Redesigning a minibinder against a phosphotyrosine phosphatase domain

Our target is a phosphotyrosine protein phosphatase I domain-containing protein from Bacillota.

Target sequence: MRVLFVCTGNTCRSPMAEGLLKEKIRLIGKNKEAIKVSSAGLITVDGLEASEYSIEALNDRGIDIREHRSRRLTVNMIEEADLILTMTRAHKIAVTMKSEKAIGKTYTLKEYVDDTELEMDIADPFGMDMDAYLYCAEEISKALDLVISKITGELI

Starting minibinder sequence: MERYLETMREEGFSEEYIEVFREFIRRLEELREEGASEEELVSFYRETRREVYRRFKDSGNLDELFRFLEQIDIYMIDFFEEIFDQ

Folding the sequences together gives this model.
């Protein structure tokens, strides 16, 4: 199963989501080879490093994303993915407009796991303070606990 | 452009924000006409977000600031797709 995270720049939110989900799968142990995780961005170029605040936020959790390099989202990435998880509704629309093959497998992260009337977007911390990145990482981490349950069919 | 800015006025954005958005669009179109690379456009977008946040973070209305940054993002996504994805 291939899970693709999409945000704007692939330097702040989606690298954290990728790192967090990889670690959560590793800790489960029995599904880690069956689940492949990657990320890409809508407004980016290939090869940018993750934001230093994103690196720091995950380092506080014992997760190292310093080797992350940004990728511009391609149609091939959309086609190869089994599940596409975006950070915002605007990202979801952009992904589905880029390829019809995204329809039916593309969700915002919060939409995929929780259908509450709360804010359905994960705000972009880019250009903001470290606290914004820590808040963002916590939001993503909580949603990913539910993602794991849903894609593995196991209660976590 | 003018219809987009009028929509933003109807959504309650202050004239100060409207003028920032007008200048953002104007500069973006200049970069397009100059044949700016993907790298130049990404750099301009990232610097625009930083400048807007720095300028307005202490305005006392963070909701308006975050809503405005969302408008920048939506516009930029559409602009980037039109240029590079034919």
């Amino acid at each position: 199963m291939r899970v693709l995270f999409v945000c704007t720049g692939n330097t702040c939110r989606s690298p954290m989501a990728e790192g967090l989900l990889k670690e959560k799968i590793r800790l489960i142990g029995k599904n880690k080879e069956a689940i492949k995780v990657s990320s890409a961005g809508l407004i980016t170029v290939d090869g940018l490093e993750a934001s230093e605040y994103s690196i720091e936020a995950l380092n506080d959790r014992g997760i190292d994303i310093r080797e992350h390099r940004s990728r511009r989202l391609t149609v091939n990435m959309i086609e190869e993915a089994d599940l596409i998880l975006t950070m915002t509704r605007a990202h979801k629309i952009a992904v589905t407009m880029k390829s019809e093959k995204a329809i039916g497998k593309t969700y915002t992260l919060k939409e995929y796991v929780d259908d509450t009337e709360l804010e359905m977007d994960i705000a972009d911390p880019f250009g903001m303070d470290m606290d914004a990145y820590l808040y963002c990482a916590e939001e993503i981490s909580k949603a990913l606990d539910l993602v794991i349950s849903k894609i593995t069919g196991e209660l976590i | 452009m003018e219809r987009y800015l009028e929509t933003m006025r109807e959504e309650g954005f202050s004239e100060e924000y409207i003028e920032v958005f007008r200048e953002f669009i104007r500069r973006l179109e200049e970069l397009r006409e100059e044949g700016a690379s993907e790298e130049e456009l990404v750099s301009f977008y990232r610097e625009t977000r930083r400048e807007v946040y720095r300028r307005f973070k202490d305005s006392g209305n963070l909701d308006e600031l975050f809503r405005f940054l969302e408008q920048i993002d939506i516009y930029m996504i559409d602009f980037f797709e039109e240029i590079f994805d034919q």

Every structure here, and every verdict on binding, comes from computation rather than measurement.

We begin with the binder mutant Arg50Met/Phe84His. Arg50, in helix 3, rests against the target's Phe126, while Phe84, in a loop, only grazes the target's Arg72. The pair is predicted to be harmless, with no real gain, so the starting design remains our baseline. Met50 touches target Phe126 and Gly127, and His84 settles against Arg72, but the binder's Asp85 loses its salt bridges to target Arg72 and Lys98. The gains and losses may simply cancel.

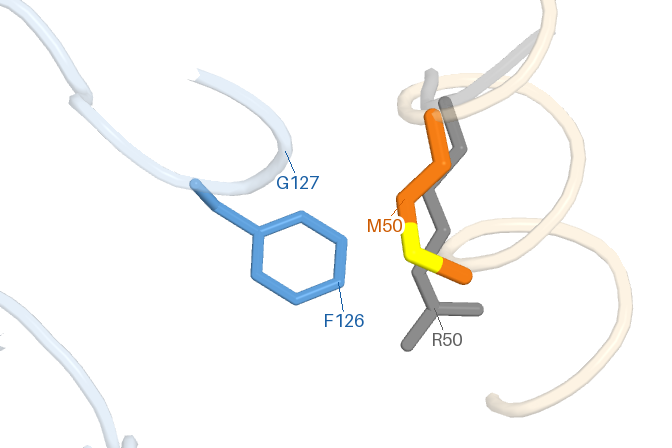
Arg50Met beside target Phe126 and Gly127, with the old side chain in gray, the new one in orange and target residues in blue. The close-ups each come from a single predicted structure, whose polar contacts are dashed; some don't hold up in repeat predictions, and the text doesn't count them.

Next is Tyr53Val, in helix 3, where the tyrosine lies against Gly127 and Met128 of a target loop. The modelled interaction gets stronger, and this mutant becomes the baseline. Valine keeps both contacts. Binder Phe66 now reaches target Ala123 and binder Ile77 reaches target Ala94, although binder Arg49 loses a hydrogen bond to the backbone of target Phe126. A compact side chain probably lets the neighboring helix sit closer.

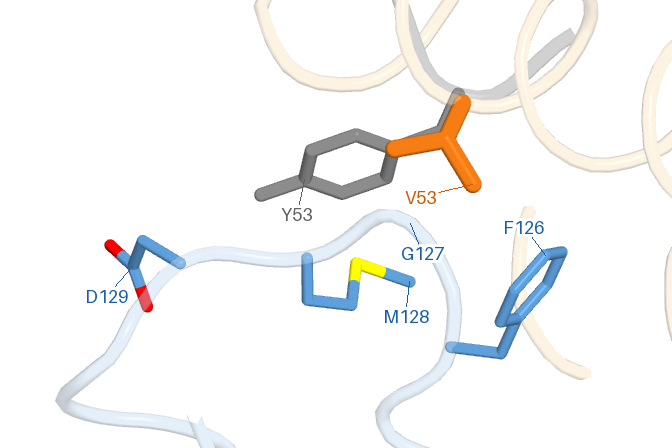
Tyr53Val with target Phe126, Gly127, Met128 and Asp129.

Arg46Glu reverses a charge in helix 3, where the arginine hydrogen-bonds to target Thr11 and leans on Phe126. The mutation is predicted to diminish binding, and we leave it behind. Glutamate still touches Phe126 but makes no bond to Thr11, suggesting that arginine's reach or positive charge matters here.

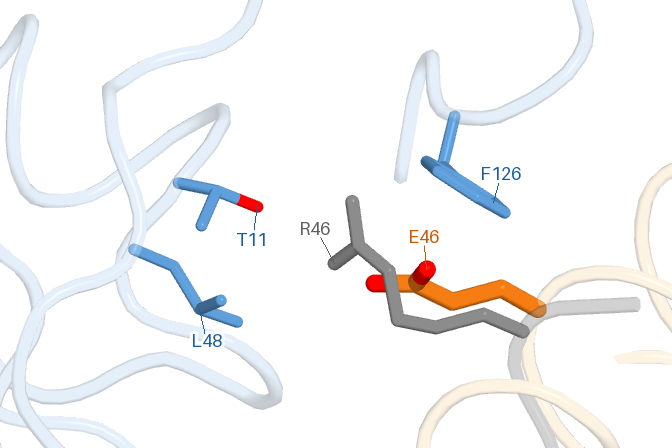
Arg46Glu with target Thr11, Leu48 and Phe126.

Leu69His/Ile77Thr takes us to helix 4. Leu69 has no consistent partner, whereas Ile77 touches the target's Leu42, Ile43 and Ala94. The mutant is predicted to be tolerated, and the baseline stays put. His69 finds no partner either, and Thr77 only brushes Ile43. Other contacts rearrange, with binder Asp73 meeting target Ile43, which may offset the lost hydrophobic packing.

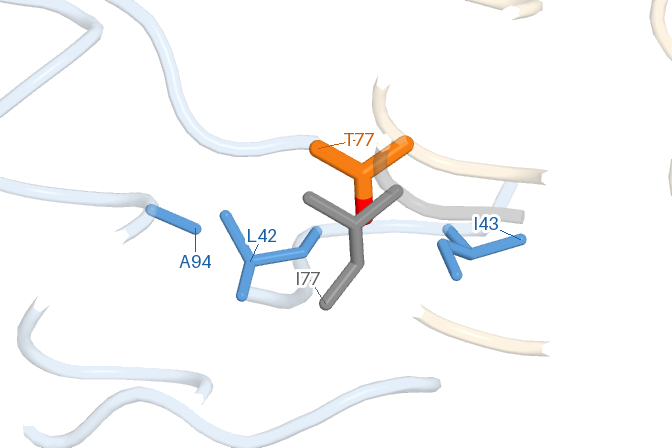
Ile77Thr with target Leu42, Ile43 and Ala94.

Now consider Arg49Gln/Phe84Ala. Arg49 forms a salt bridge with target Asp124 and lies against Phe126, while Phe84 skims target Arg72. This combination is disfavored by the calculation and is dropped. Gln49 keeps the Phe126 contact but loses Asp124, and Ala84 has no lasting contact. Removing the charge pair is a plausible cause, though we cannot separate the two mutations.

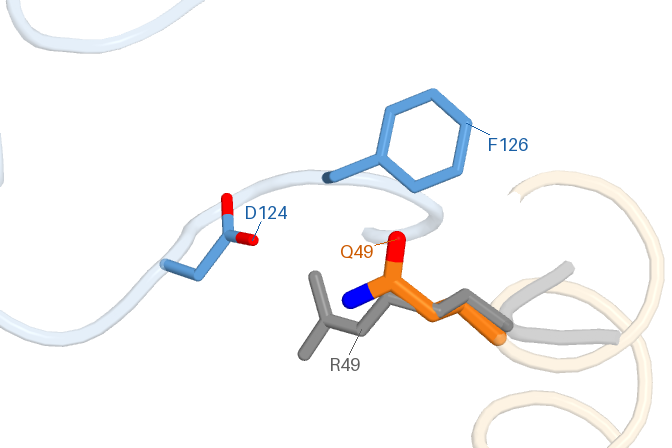
Arg49Gln with target Asp124 and Phe126.

In Phe66Pro/Asp73Asn, both sites belong to helix 4. Phe66 touches target Ala123 and Met128, and Asp73 sits near another negative charge, the target's Asp124. The pair is predicted to boost binding, and both mutations join Val53 in the baseline. Pro66 retains the Met128 contact, while Asn73 touches target Thr8 and hydrogen-bonds to Asp124. Meanwhile, binder Arg46 moves from target Thr11 and Phe126 to Leu48. Trading repulsion for a hydrogen bond is an attractive explanation, but the proline may contribute too.

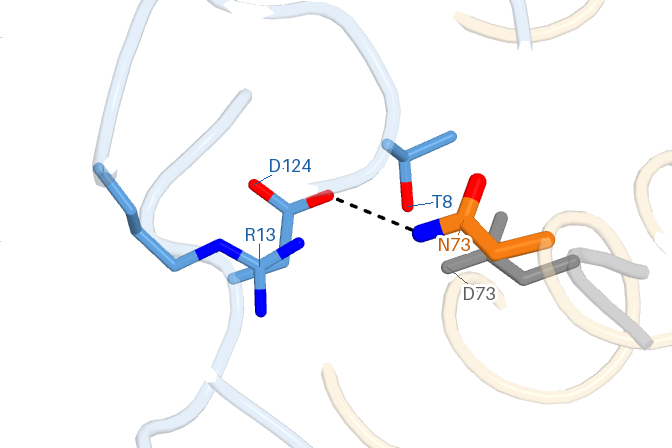
Asp73Asn with target Thr8, Arg13 and Asp124.

Glu39Ile/Phe80Tyr changes a glutamate at the fringe of target Val45 and a phenylalanine lying against target Ile43 and Arg72. It is predicted to be harmful and is not kept. Ile39 makes no regular contact. Tyr80 keeps both partners and even adds a hydrogen bond to Arg72, while binder Arg46 leaves target Leu48. These contacts do not clearly explain the loss, and they remind us that an extra hydrogen bond guarantees nothing.

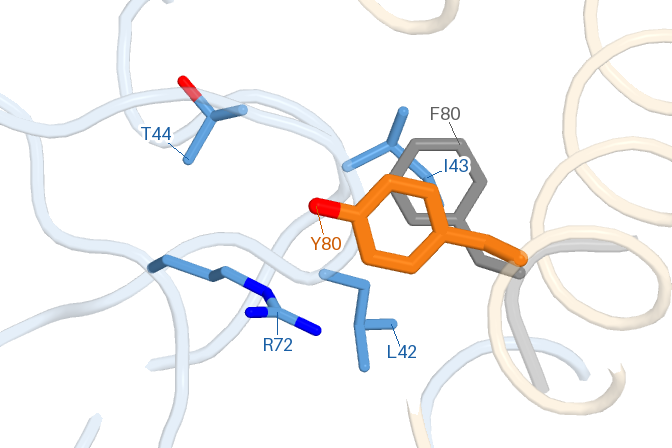
Phe80Tyr with target Leu42, Ile43, Thr44 and Arg72.

We return to Arg46Glu, with the arginine now resting on target Leu48. The modelled interaction gets weaker, so arginine stays. Glu46 has no stable contact with the target, and a salt bridge gained between binder Arg49 and target Asp124 does not make up the difference. The shorter, acidic side chain seems a poor substitute in this setting too.

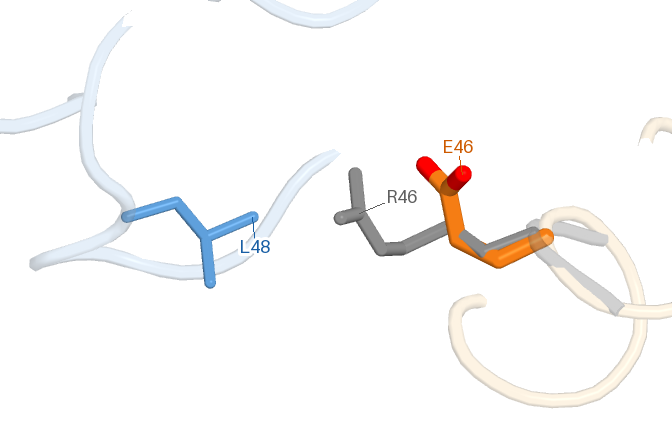
Arg46Glu with target Leu48.

Val53Phe puts an aromatic ring where valine nestles against target Phe126 and Gly127. It is predicted to be severely damaging, and we keep the valine. Phe53 touches Gly127 and Met128 instead, while binder Leu62 loses target Met128 and binder Leu65 loses target Gly127. The ring probably acts as a wedge, holding the start of helix 4 away from this loop.

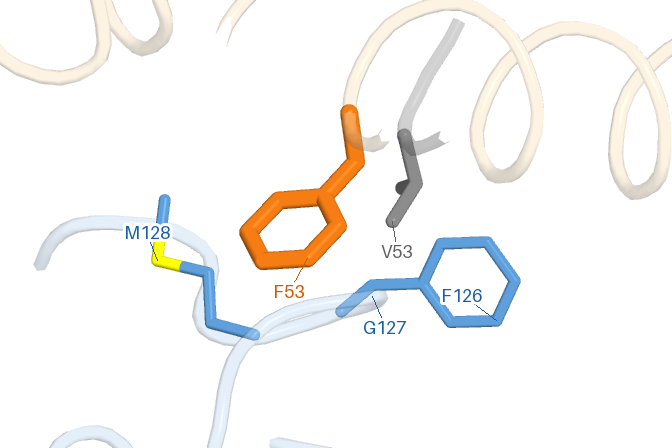
Val53Phe with target Phe126, Gly127 and Met128.

Val53Tyr restores the original residue in place of that same valine, beside target Phe126 and Gly127. The calculation strongly disfavors it, and the baseline is unchanged. Tyrosine shifts to Gly127 and Met128 as phenylalanine does, and the same contacts of binder Leu62 and Leu65 disappear. Since the rings behave alike with or without a hydroxyl, bulk is the likely problem.

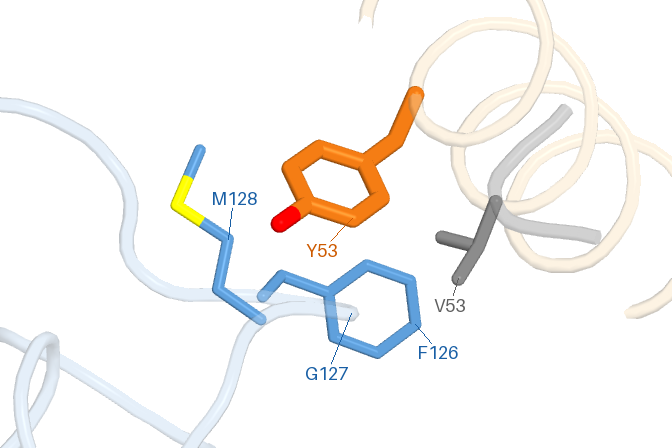
Val53Tyr with target Phe126, Gly127 and Met128.

Leu69Thr/Ile77Met revisits two helix 4 positions. In this baseline, Leu69 touches target Phe126, and Ile77 touches target Leu42 and Ile43. The mutant is predicted to be advantageous, and both mutations are carried forward. Thr69 meets target Asp124, which also regains its salt bridge with binder Arg49. Met77 keeps isoleucine's partners and extends to Ala90, His91 and Ala94 on a target helix. Long, flexible methionine may fill this space better, although neither mutation is tested alone.

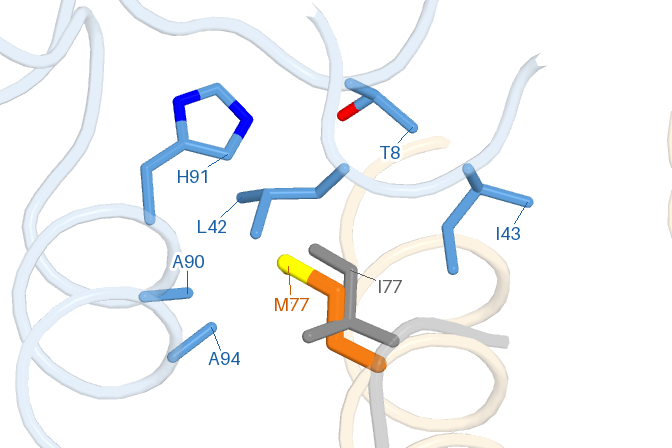
Ile77Met with target Thr8, Leu42, Ile43, Ala90, His91 and Ala94.

Now take Leu65Met/Gln86Leu. Leu65 lies against target Gly127 and Met128, while Gln86, at the binder's tip, has no regular partner. The pair is predicted to diminish binding and is set aside. Met65 keeps the same neighbors, Leu86 makes only glancing contact with target Arg72, Met97 and Lys98, and binder Thr69 loses target Asp124. That loss may matter, but the contacts give no firm explanation.

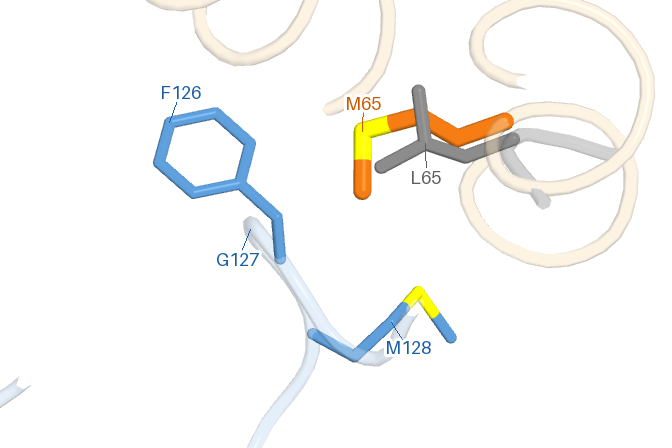
Leu65Met with target Phe126, Gly127 and Met128.

Arg46Glu/Val53Phe replaces both the arginine on target Leu48 and the valine on target Phe126 and Gly127. The modelled interaction gets much weaker, and neither mutation is kept. The binder shifts on the target, with Glu46 meeting Phe126 and Phe53 meeting Gly127 and Met128. Binder Leu65 comes off that loop, and binder Val42 loses target Ile43. This fits the wedge idea, though the charge reversal may add to the cost.

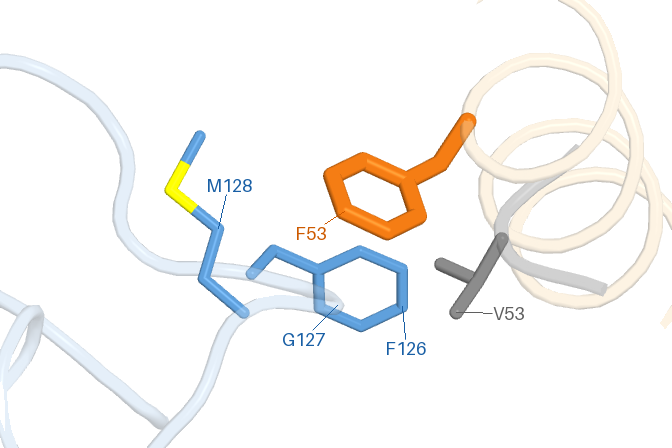
Val53Phe, from the double mutant, with target Phe126, Gly127 and Met128.

Phe79Val alters a helix 4 residue with no consistent target contact. It is predicted to be harmful, so phenylalanine remains. Val79 has no partner on the target either, and the only new contact is between binder Phe84 and target Lys98. The interface does not account for this result; perhaps the large ring supports the binder's own fold.

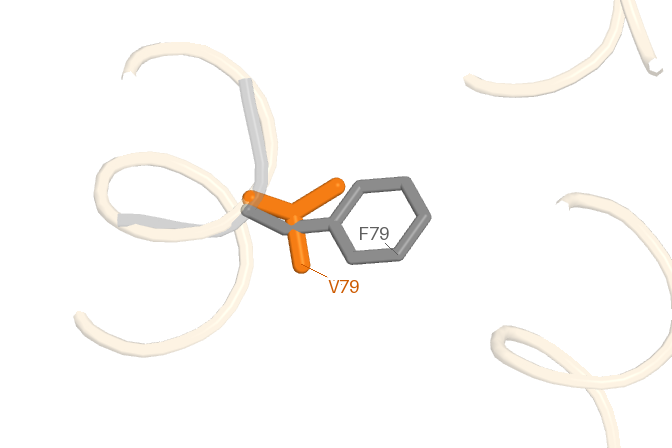
Phe79Val, with no target residue near enough to be drawn.

Here is Val53Phe alone, on the baseline containing Thr69 and Met77, where valine still touches target Phe126 and Gly127. It is predicted to diminish binding sharply and is discarded. The ring again lands on Gly127 and Met128, while binder Leu65 loses Gly127 and binder Pro66 loses Met128. The remodelled helix 4 apparently makes no extra room for it.

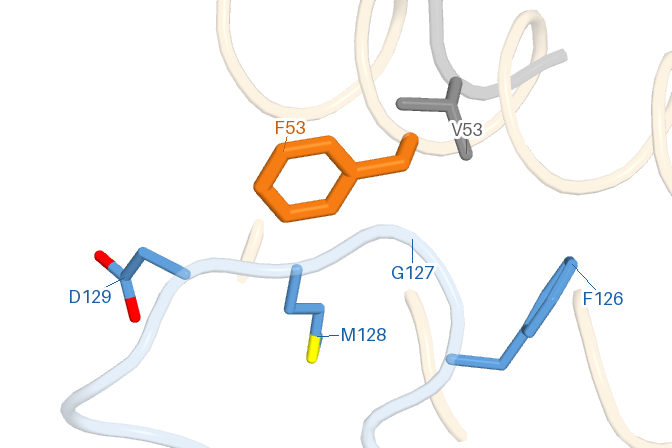
Val53Phe with target Phe126, Gly127, Met128 and Asp129.

On the same baseline, Arg46Glu replaces the arginine lying against target Leu48. The calculation disfavors it, and the baseline holds. Glu46 makes no lasting contact and no other contacts change, which points to a local cause, either lost reach or the reversed charge.

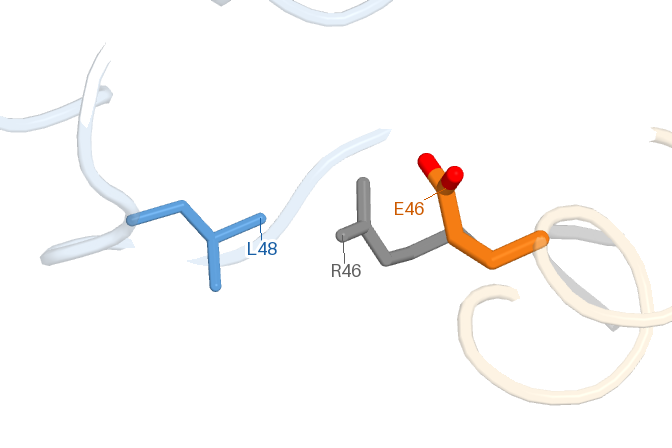
Arg46Glu beside target Leu48.

The best design overall therefore carries Tyr53Val/Phe66Pro/Leu69Thr/Asp73Asn/Ile77Met. It is predicted to bind far better than the starting design, and its interface is modelled with confidence.

Final sequence: MERYLETMREEGFSEEYIEVFREFIRRLEELREEGASEEELVSFYRETRREVVRRFKDSGNLDELPRFTEQINIYMMDFFEEIFDQ

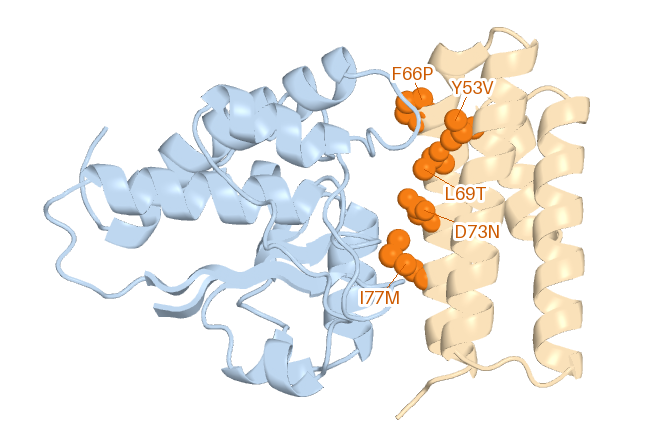
The whole final complex, with the target in pale blue, the binder in pale orange and side chains that differ from the start as orange spheres.

So what does this target want? The predictions favor two helices fitted closely around its loop at Phe126, Gly127 and Met128. That calls for a compact side chain such as valine at binder position 53, with Leu62, Leu65 and Pro66 alongside. Facing the target's acidic Asp124, they favor positive or neutral polar partners: arginine at binder position 49, threonine at 69 and asparagine at 73.

Around the target's Ile43, the predictions favor a largely hydrophobic surface, supplied by binder Val42, Tyr45, Met76, Met77 and Phe80, with Met77 also reaching the adjacent target helix. Binder Arg46 lies on target Leu48, and binder Glu38 pairs with target Arg72. Remember that the mutations at 66 and 73, and at 69 and 77, are supported only as pairs.

Above all, the predictions advise against phenylalanine or tyrosine at binder position 53. They also disfavor glutamate at 46 and shrinking Phe79 to valine, even though that residue makes no consistent contact with the target.